A minibinder for Rab-like protein 2A

The binder covers a mostly helical surface of Rab-like protein 2A, where hydrophobic side chains lie among charged and polar ones, and reaches onto neighboring loops. It is a 63-residue minibinder with three helices.

Target sequence: MAGDRNRHCELEQEKYDTHENVKIICLGDSAVGKSKLMERFLMDGFQPQQLSTYALTLYKHTATVDGKTILVDFWDTAGQERFQSMHASYYHKAHACIMVFDVQRKITYKNLGTWYAELREFRPEIPCILVANKIDADIQMTQKNFSFAKKFSLPLYFVSAADGTNVVKLFNDAIRLAVAYKESSQDFMDEVLQELENFKLEQKEEDTSGQEQSDTTKSPSPS

Starting binder sequence: MSLEEGFARVAELAERAAQNPEIMERVLRMLRRLLREHRGSRLRYYIVRRAYESFMRARRRHQ

Computed backbone of the complex, before any changes:
């Protein structure tokens, strides 16, 4: 169907409103290869968006999960140092996290504790995947026991952006986890707004009598 | 919805609640409870705190 190009701007807003959207954030020290992993997965010359306030890079992707079209936003820091806290909007509505270290540089592994602590202060419940990058430089690292993953029950992926090993699997699995999380949870801002709006309905004090009505809140729980 | 859009809606609801002091106090009590309940989540606490501040500002303006 090649006929929709003339209305691209209008259809983008409609598409944005009707398709499932997930947000996946990346954490890890600079130069662990986060950007190269994204480039390897996405393959081609798309134009990353820079969010000027936070030195952030946004990568957009469209995936198919269980026959559904999923719009995926990958967020990455553009060289922000580990010792600075991320703004709350980096974590807001994140449905999954990819946390990356470089198998060649022990300090990037040691710094995971700080990255993970901040993640859980903002998003205590989203799935987090631990990624050991650059295994092409030292394949023996795939035999090593990384206690951080075991301690926090994190899935661990051994990948190489340089040769593509496990990159597609990593990102497809991260997208699946993000979709599953979003389907099973409700966004907290929306929960707060719902509660506030319910007080507006309560303003009437139920002065209208007569109808036997189920007054249980019928918000469906995500499965 | 972005945090900015959510807080804009909160501000609108706060102005409407300020017209009825009894409702305002019930909402503030609920928000104080949520602050205590979500102390362990920085994002959730931030959201509730910003909402609480918005309702407190609206109450002051209405008085």
């Amino acid at each position: 169907m090649a006929g929709d190009r003339n209305r691209h701007c209008e259809l983008e807003q409609e598409k944005y409103d009707t398709h499932e959207n997930v947000k996946i954030i990346c954490l890890g020290d600079s130069a662990v290869g986060k950007s190269k992993l994204m480039e390897r997965f996405l393959m081609d010359g798309f134009q990353p968006q820079q969010l000027s306030t936070y030195a952030l890079t946004l990568y957009k992707h469209t995936a198919t999960v269980d026959g559904k079209t999923i719009l995926v936003d990958f967020w990455d820091t553009a060289g922000q140092e580990r010792f600075q806290s991320m703004h709350a909007s980096y974590y807001h509505k994140a449905h999954a996290c990819i946390m990356v270290f470089d198998v060649q540089r022990k300090i990037t592994y040691k710094n995971l504790g700080t990255w993970y602590a901040e993640l859980r202060e903002f998003r205590p419940e989203i799935p987090c995947i631990l990624v050991a990058n650059k295994i092409d430089a030292d394949i023996q690292m795939t035999q090593k026991n990384f206690s951080f993953a075991k301690k926090f029950s994190l899935p661990l992926y051994f990948v190489s952006a340089a040769d593509g090993t496990n990159v597609v699997k990593l990102f497809n699995d991260a997208i699946r986890l993000a979709v599953a999380y979003k389907e099973s949870s409700q966004d907290f801002m929306d929960e707060v707004l719902q509660e506030l709006e319910n007080f507006k309905l309560e303003q009437k004090e139920e002065d209208t009598s007569g109808q036997e009505q189920s007054d249980t809140t019928k918000s469906p729980s995500p499965s | 919805m972005s945090l900015e859009e959510g807080f804009a809606r909160v501000a609108e609801l706060a102005e409407r609640a300020a017209q009825n002091p009894e409702i305002m106090e019930r909402v503030l009590r609920m928000l104080r409870r949520l602050l205590r309940e979500h102390r362990g989540s920085r994002l959730r606490y931030y959201i509730v705190r910003r909402a609480y501040e918005s309702f407190m500002r609206a109450r002051r303006r209405h008085q």

Every structure and outcome here comes from computational prediction, and none from a laboratory measurement. Each mutant is compared with the reference, the best design so far, which at first is the starting binder.

Binder Ser41 sits in the loop before helix 3 and rests against target Pro124. What happens on mutating Ser41 to Phe?

Result: Predicted affinity falls sharply, and the mutation is dropped. The mutant cannot be placed reliably on the target, so its contacts are unknown. A bulky aromatic ring may be hard to fit into this loop.

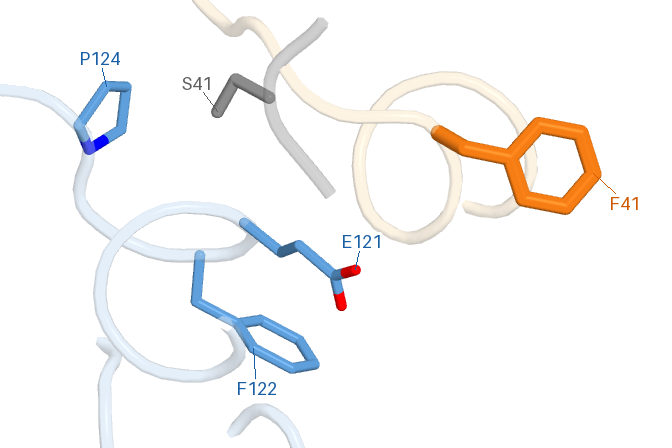
Ser41 to Phe is overlaid on the reference pose, with the old side chain gray, the new one orange, and target Glu121, Phe122 and Pro124 blue. These views use one predicted model apiece and draw its polar contacts as dashes; a bond that most other predictions lack is treated as absent in the text.

Binder Met1 touches target Leu193 and makes backbone hydrogen bonds to His92 and Lys93. How does Met1 to Arg fare?

Result: Predicted affinity holds steady, so Met1 stays. Arg1 keeps the Leu193 and His92 contacts, loses the bond to Lys93 and forms a salt bridge with target Asp190. The gain and loss may offset each other.

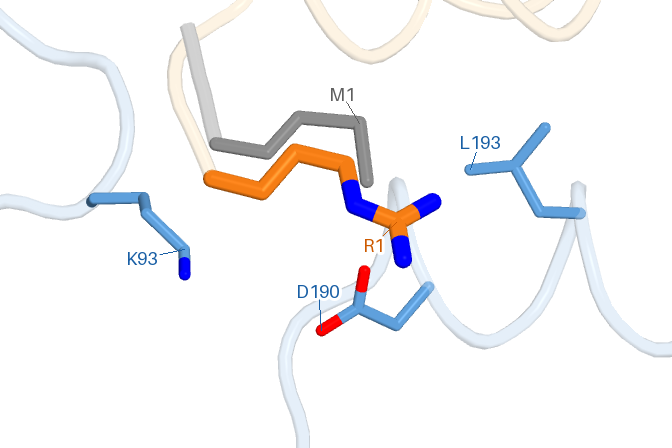
Met1 to Arg is shown with target Lys93, Asp190 and Leu193.

In helix 1, binder Leu13 lies against target Leu196 and Glu197. What does Leu13 to Ala do?

Result: There is little change in predicted affinity, and the reference stands. Alanine still reaches Leu196 but not Glu197, suggesting that the extra reach of leucine adds little.

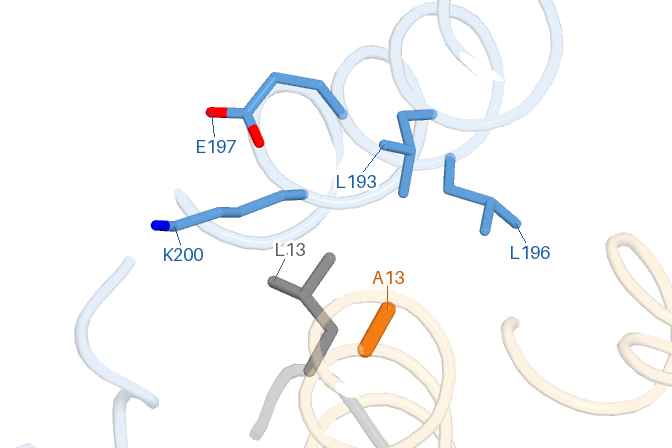
Leu13 to Ala appears beside target Leu193, Leu196, Glu197 and Lys200.

Binder Ser2, just ahead of helix 1, only grazes target His92. What follows from Ser2 to Ala?

Result: Predicted affinity stays level, and Ser2 is retained. Ala2 has no consistent target contact, and the binder shifts. Its Val10 gains target Leu196, while its Met1 loses the bond to His92 and its Leu3 and Tyr46 leave target Ala88. The two arrangements appear comparable.

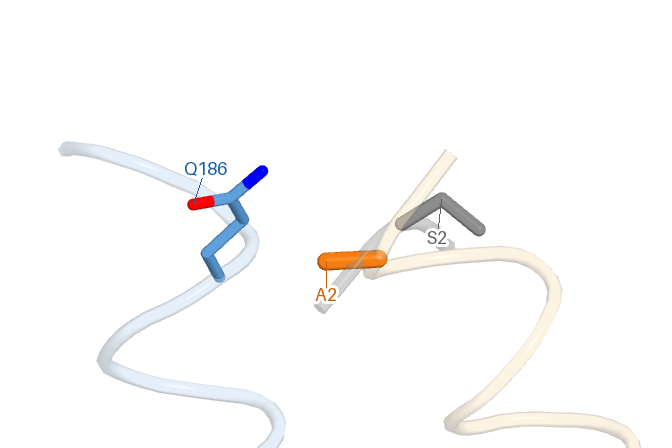
Ser2 to Ala is shown near target Gln186, with the old binder overlaid on the new pose.

Binder Val27, in helix 2, meets the ring of target Phe199. What is the effect of Val27 to Ile?

Result: Predicted affinity is about the same, so valine stays. Isoleucine meets the same ring, and its added carbon seems to contribute little.

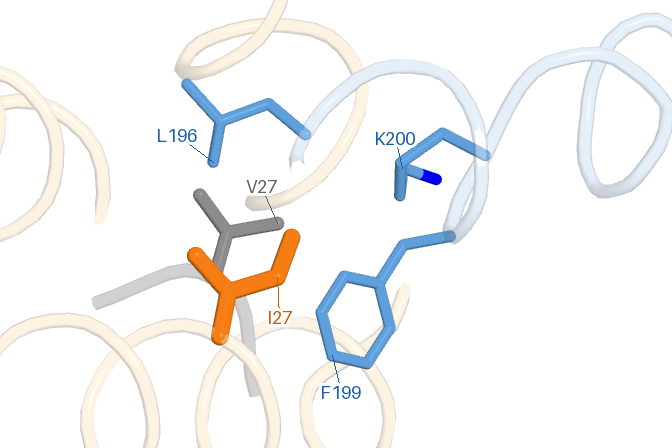
Val27 to Ile is drawn with target Leu196, Phe199 and Lys200.

Back in the loop, binder Ser41 contacts target Pro124. How does Ser41 to Lys compare with the reference?

Result: Predicted affinity hardly moves, and the mutation is not kept. Lys41 gives up Pro124 and just brushes target Glu121. Serine's contact thus looks dispensable, and a flexible, charged chain may escape into solvent where phenylalanine cannot.

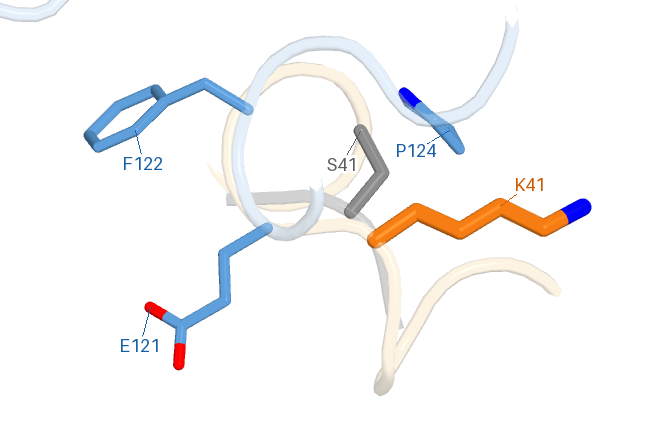
Ser41 to Lys is shown with target Glu121, Phe122 and Pro124.

In the same loop, binder Gly40 has marginal contact with target Arg120 and Glu121. What comes of Gly40 to Ala?

Result: Predicted affinity is essentially unchanged, and Gly40 remains. Alanine makes no lasting target contact, so those light touches probably matter little.

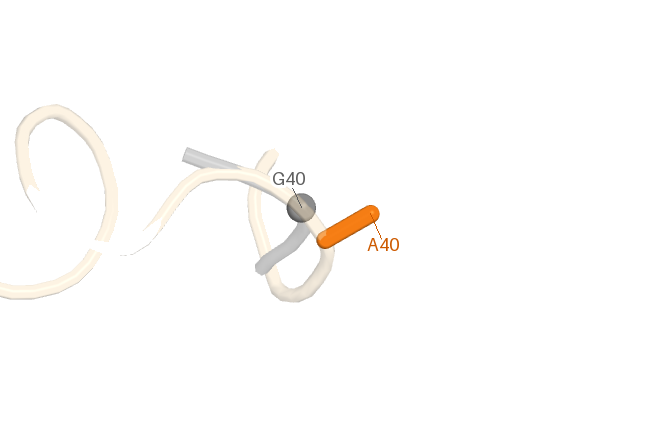
Gly40 to Ala is shown with no target residue close enough to draw.

Binder Phe55, in helix 3, leans on target Leu196. What happens with Phe55 to Leu?

Result: Predicted affinity rises greatly, and this mutant becomes the reference. Leu55 itself has no stable target contact, but the binder repositions. Its Leu3 moves from target Ala88 and His92 to Ser185 and Met189, and its Met1 trades a backbone hydrogen bond to His92 for one to target Asp190. The smaller side chain may let the binder settle better along this target helix, an indirect effect that the contacts at position 55 do not explain.

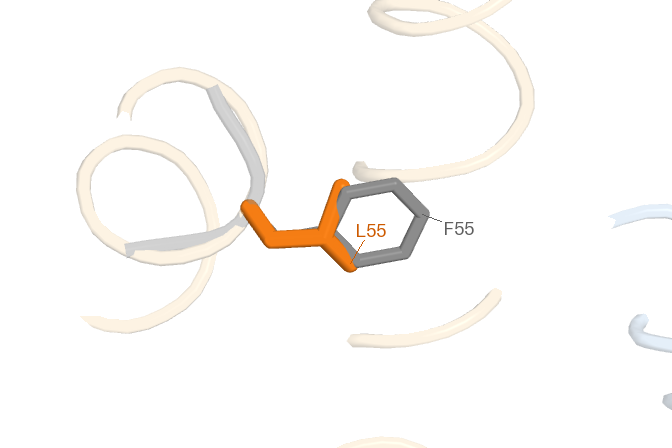
Phe55 to Leu is shown with the old binder overlaid on the new pose and no target residue near enough to draw.

Binder Met1 now bonds through its backbone to target Asp190 and still touches Leu193. What does Met1 to Gln do?

Result: No real change in predicted affinity follows, and Met1 stays. Gln1 leaves both partners for target Lys93, which binder Glu4 no longer touches. As with arginine, the chain end seems able to swap partners at little cost.

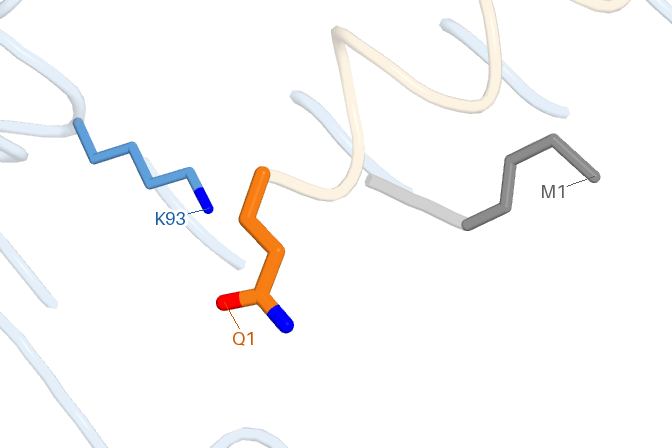
Met1 to Gln appears near target Lys93, with the old binder overlaid on the new pose.

Early in helix 3, binder Leu43 now sits against target Glu125, Tyr181, Ser184 and Ser185. How does Leu43 to Met fare?

Result: Predicted affinity rises, and the new reference carries both Met43 and Leu55. Methionine keeps Tyr181, Ser184 and Ser185 but no longer touches Glu125. Its flexible, unbranched chain may fit the tyrosine ring and serines better while keeping nonpolar bulk away from the glutamate's charge.

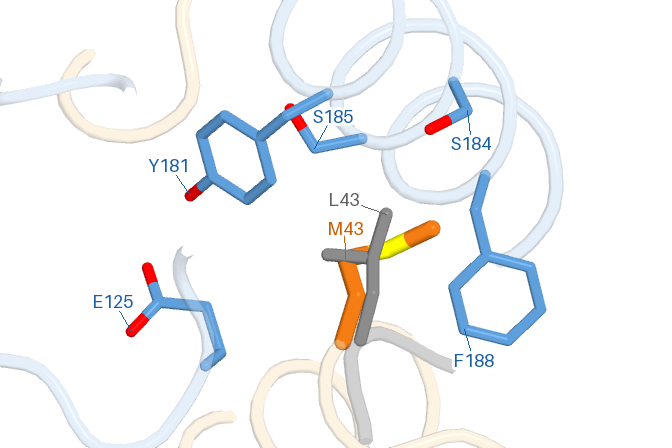
Leu43 to Met is drawn among target Glu125, Tyr181, Ser184, Ser185 and Phe188.

Next along the helix, binder Arg44 lies against target Phe188. What is the effect of Arg44 to Leu?

Result: Predicted affinity falls steeply, so Arg44 is kept. No dependable bound arrangement emerges to show why. Arginine can lay its long chain and flat, charged tip along an aromatic ring, which the shorter, branched leucine may be unable to mimic.

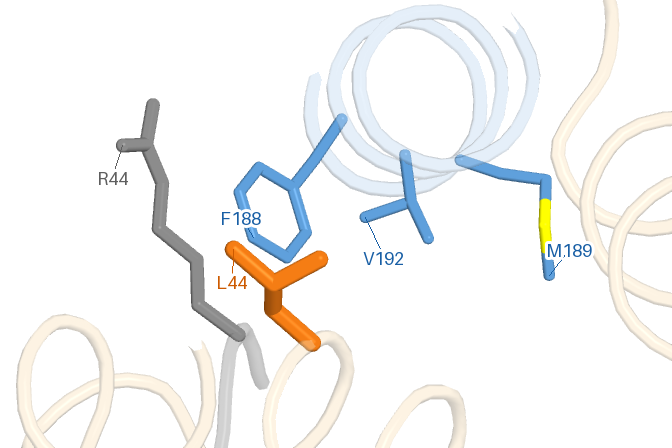
Arg44 to Leu is overlaid on the reference pose beside target Phe188, Met189 and Val192.

Binder Tyr46, also in helix 3, covers target loop residues Pro124 and Glu125. What follows from Tyr46 to Arg?

Result: A large fall in predicted affinity leaves the reference as it is. Arg46 touches both residues and adds a salt bridge to Glu125, but binder Arg42 loses its packing against target Arg120 and Pro124 and its hydrogen bond to the Pro124 backbone. The tyrosine ring may organize this corner in a way that a charge pair cannot replace.

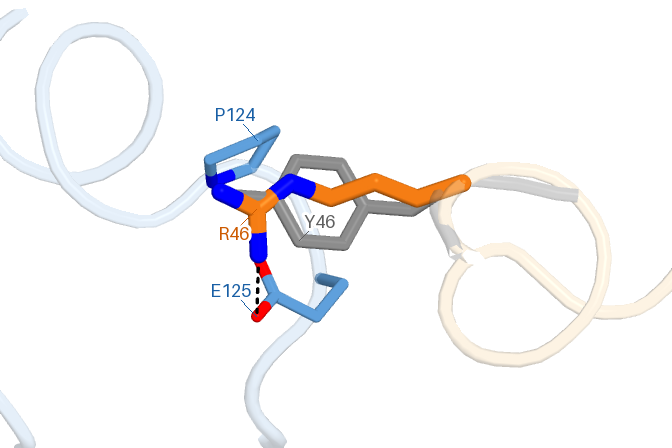
Tyr46 to Arg is shown with target Pro124 and Glu125.

Binder Ile47, in helix 3, nestles among target Ser185, Phe188 and Met189. What comes of Ile47 to Tyr?

Result: Predicted affinity falls a long way, and Ile47 stays. The mutant's placement is too uncertain to read contacts from. A large ring with a polar tip plausibly overfills this mostly hydrophobic space.

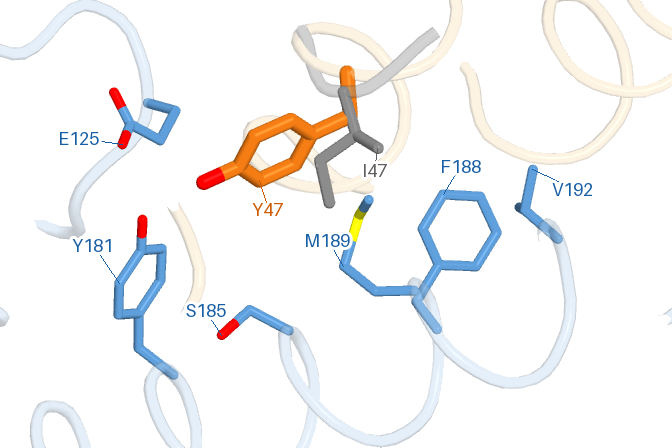
Ile47 to Tyr is overlaid on the reference pose among target residues including Ser185, Phe188 and Met189.

In helix 2, binder Val27 still contacts target Phe199. What does Val27 to Ile do with Met43 and Leu55 present?

Result: Once again predicted affinity stays level, and valine is retained. Ile27 keeps the Phe199 contact, so either branched hydrophobic residue appears to serve.

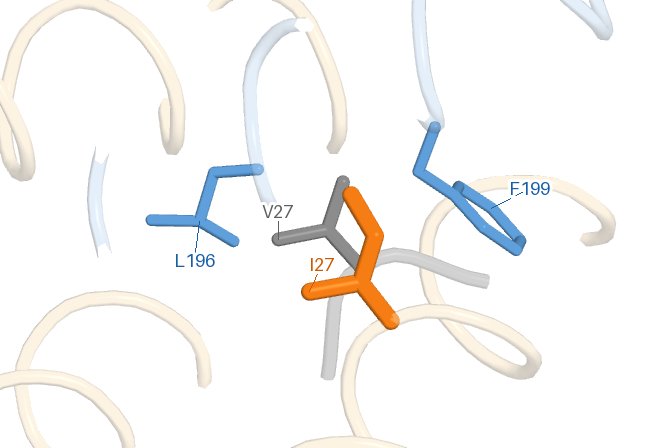
Val27 to Ile appears beside target Leu196 and Phe199.

Binder Leu34, in helix 2, lightly touches target Glu195. What happens with Leu34 to Ala?

Result: Predicted affinity barely changes, and the reference stands. Ala34 makes no persistent target contact. Binder Met30 loses target Leu196, and binder Arg33 loses its salt bridge to Glu195, suggesting that neither interaction is essential.

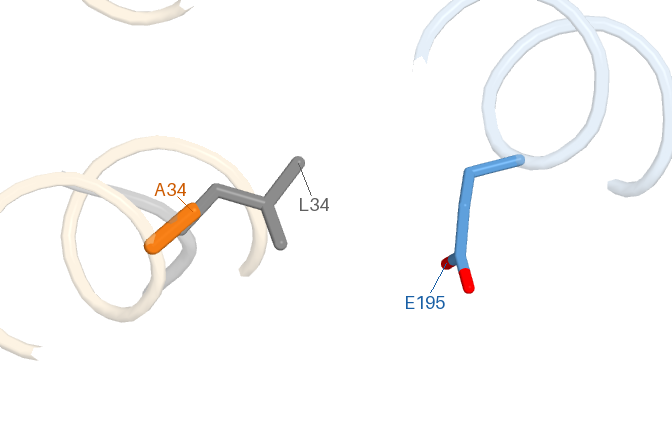
Leu34 to Ala is shown with target Glu195.

Starting from the same glancing contact between binder Leu34 and target Glu195, how does Leu34 to Met fare?

Result: Predicted affinity is much the same, so Leu34 stays. Met34 reaches target Phe188, while the same Met30 and Arg33 interactions disappear. Since alanine does as well without reaching the ring, the added contact probably offers little.

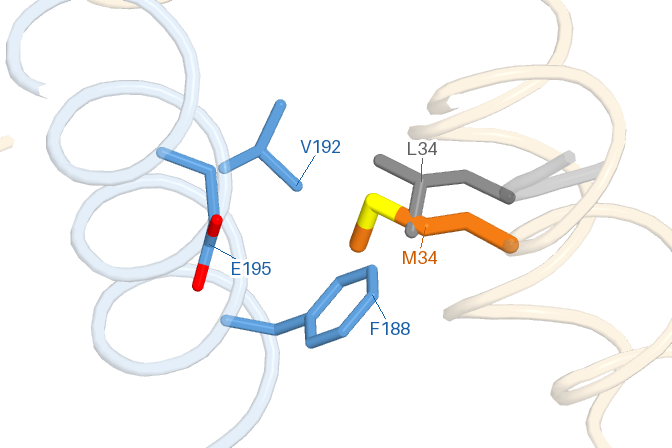
Leu34 to Met is drawn with target Phe188, Val192 and Glu195.

The best design overall combines Phe55 to Leu with Leu43 to Met. Its predicted affinity is far above that of the starting binder, and its interface is modelled with confidence.

Final binder sequence: MSLEEGFARVAELAERAAQNPEIMERVLRMLRRLLREHRGSRMRYYIVRRAYESLMRARRRHQ

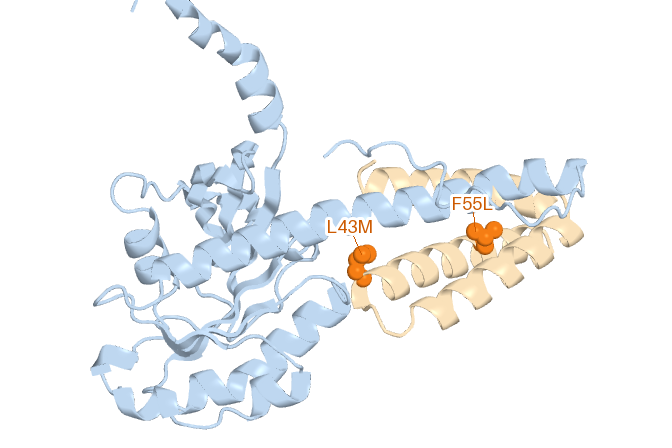
The whole final complex is shown with the target pale blue, the binder pale orange, and the mutated side chains Met43 and Leu55 as orange spheres.

The predictions favor a binder whose helix 3 fits closely against the target surface from Tyr181 to Met189 and the adjoining loop. They prefer flexible methionine at binder position 43 against target Tyr181, Ser184 and Ser185, arginine at 44 against Phe188, and a compact hydrophobic residue such as isoleucine at 47 beside Phe188 and Met189. At target Pro124 and Glu125 they favor tyrosine at binder position 46, with binder Arg42 hydrogen bonding to the loop backbone. Leucine is preferred to phenylalanine at 55, apparently for the pose it permits.

Hydrophobic residues on the other helices extend the modelled interface: binder Leu3 and Phe7 meet target Met189, binder Val10 meets Leu196, and binder Val27 meets Phe199. The substitutions tried at binder positions 1, 2, 13, 27, 34 and 40 make little predicted difference. The predictions argue against phenylalanine at 41, leucine at 44, arginine at 46 and tyrosine at 47, and against assuming that an added salt bridge makes up for the contacts lost around it.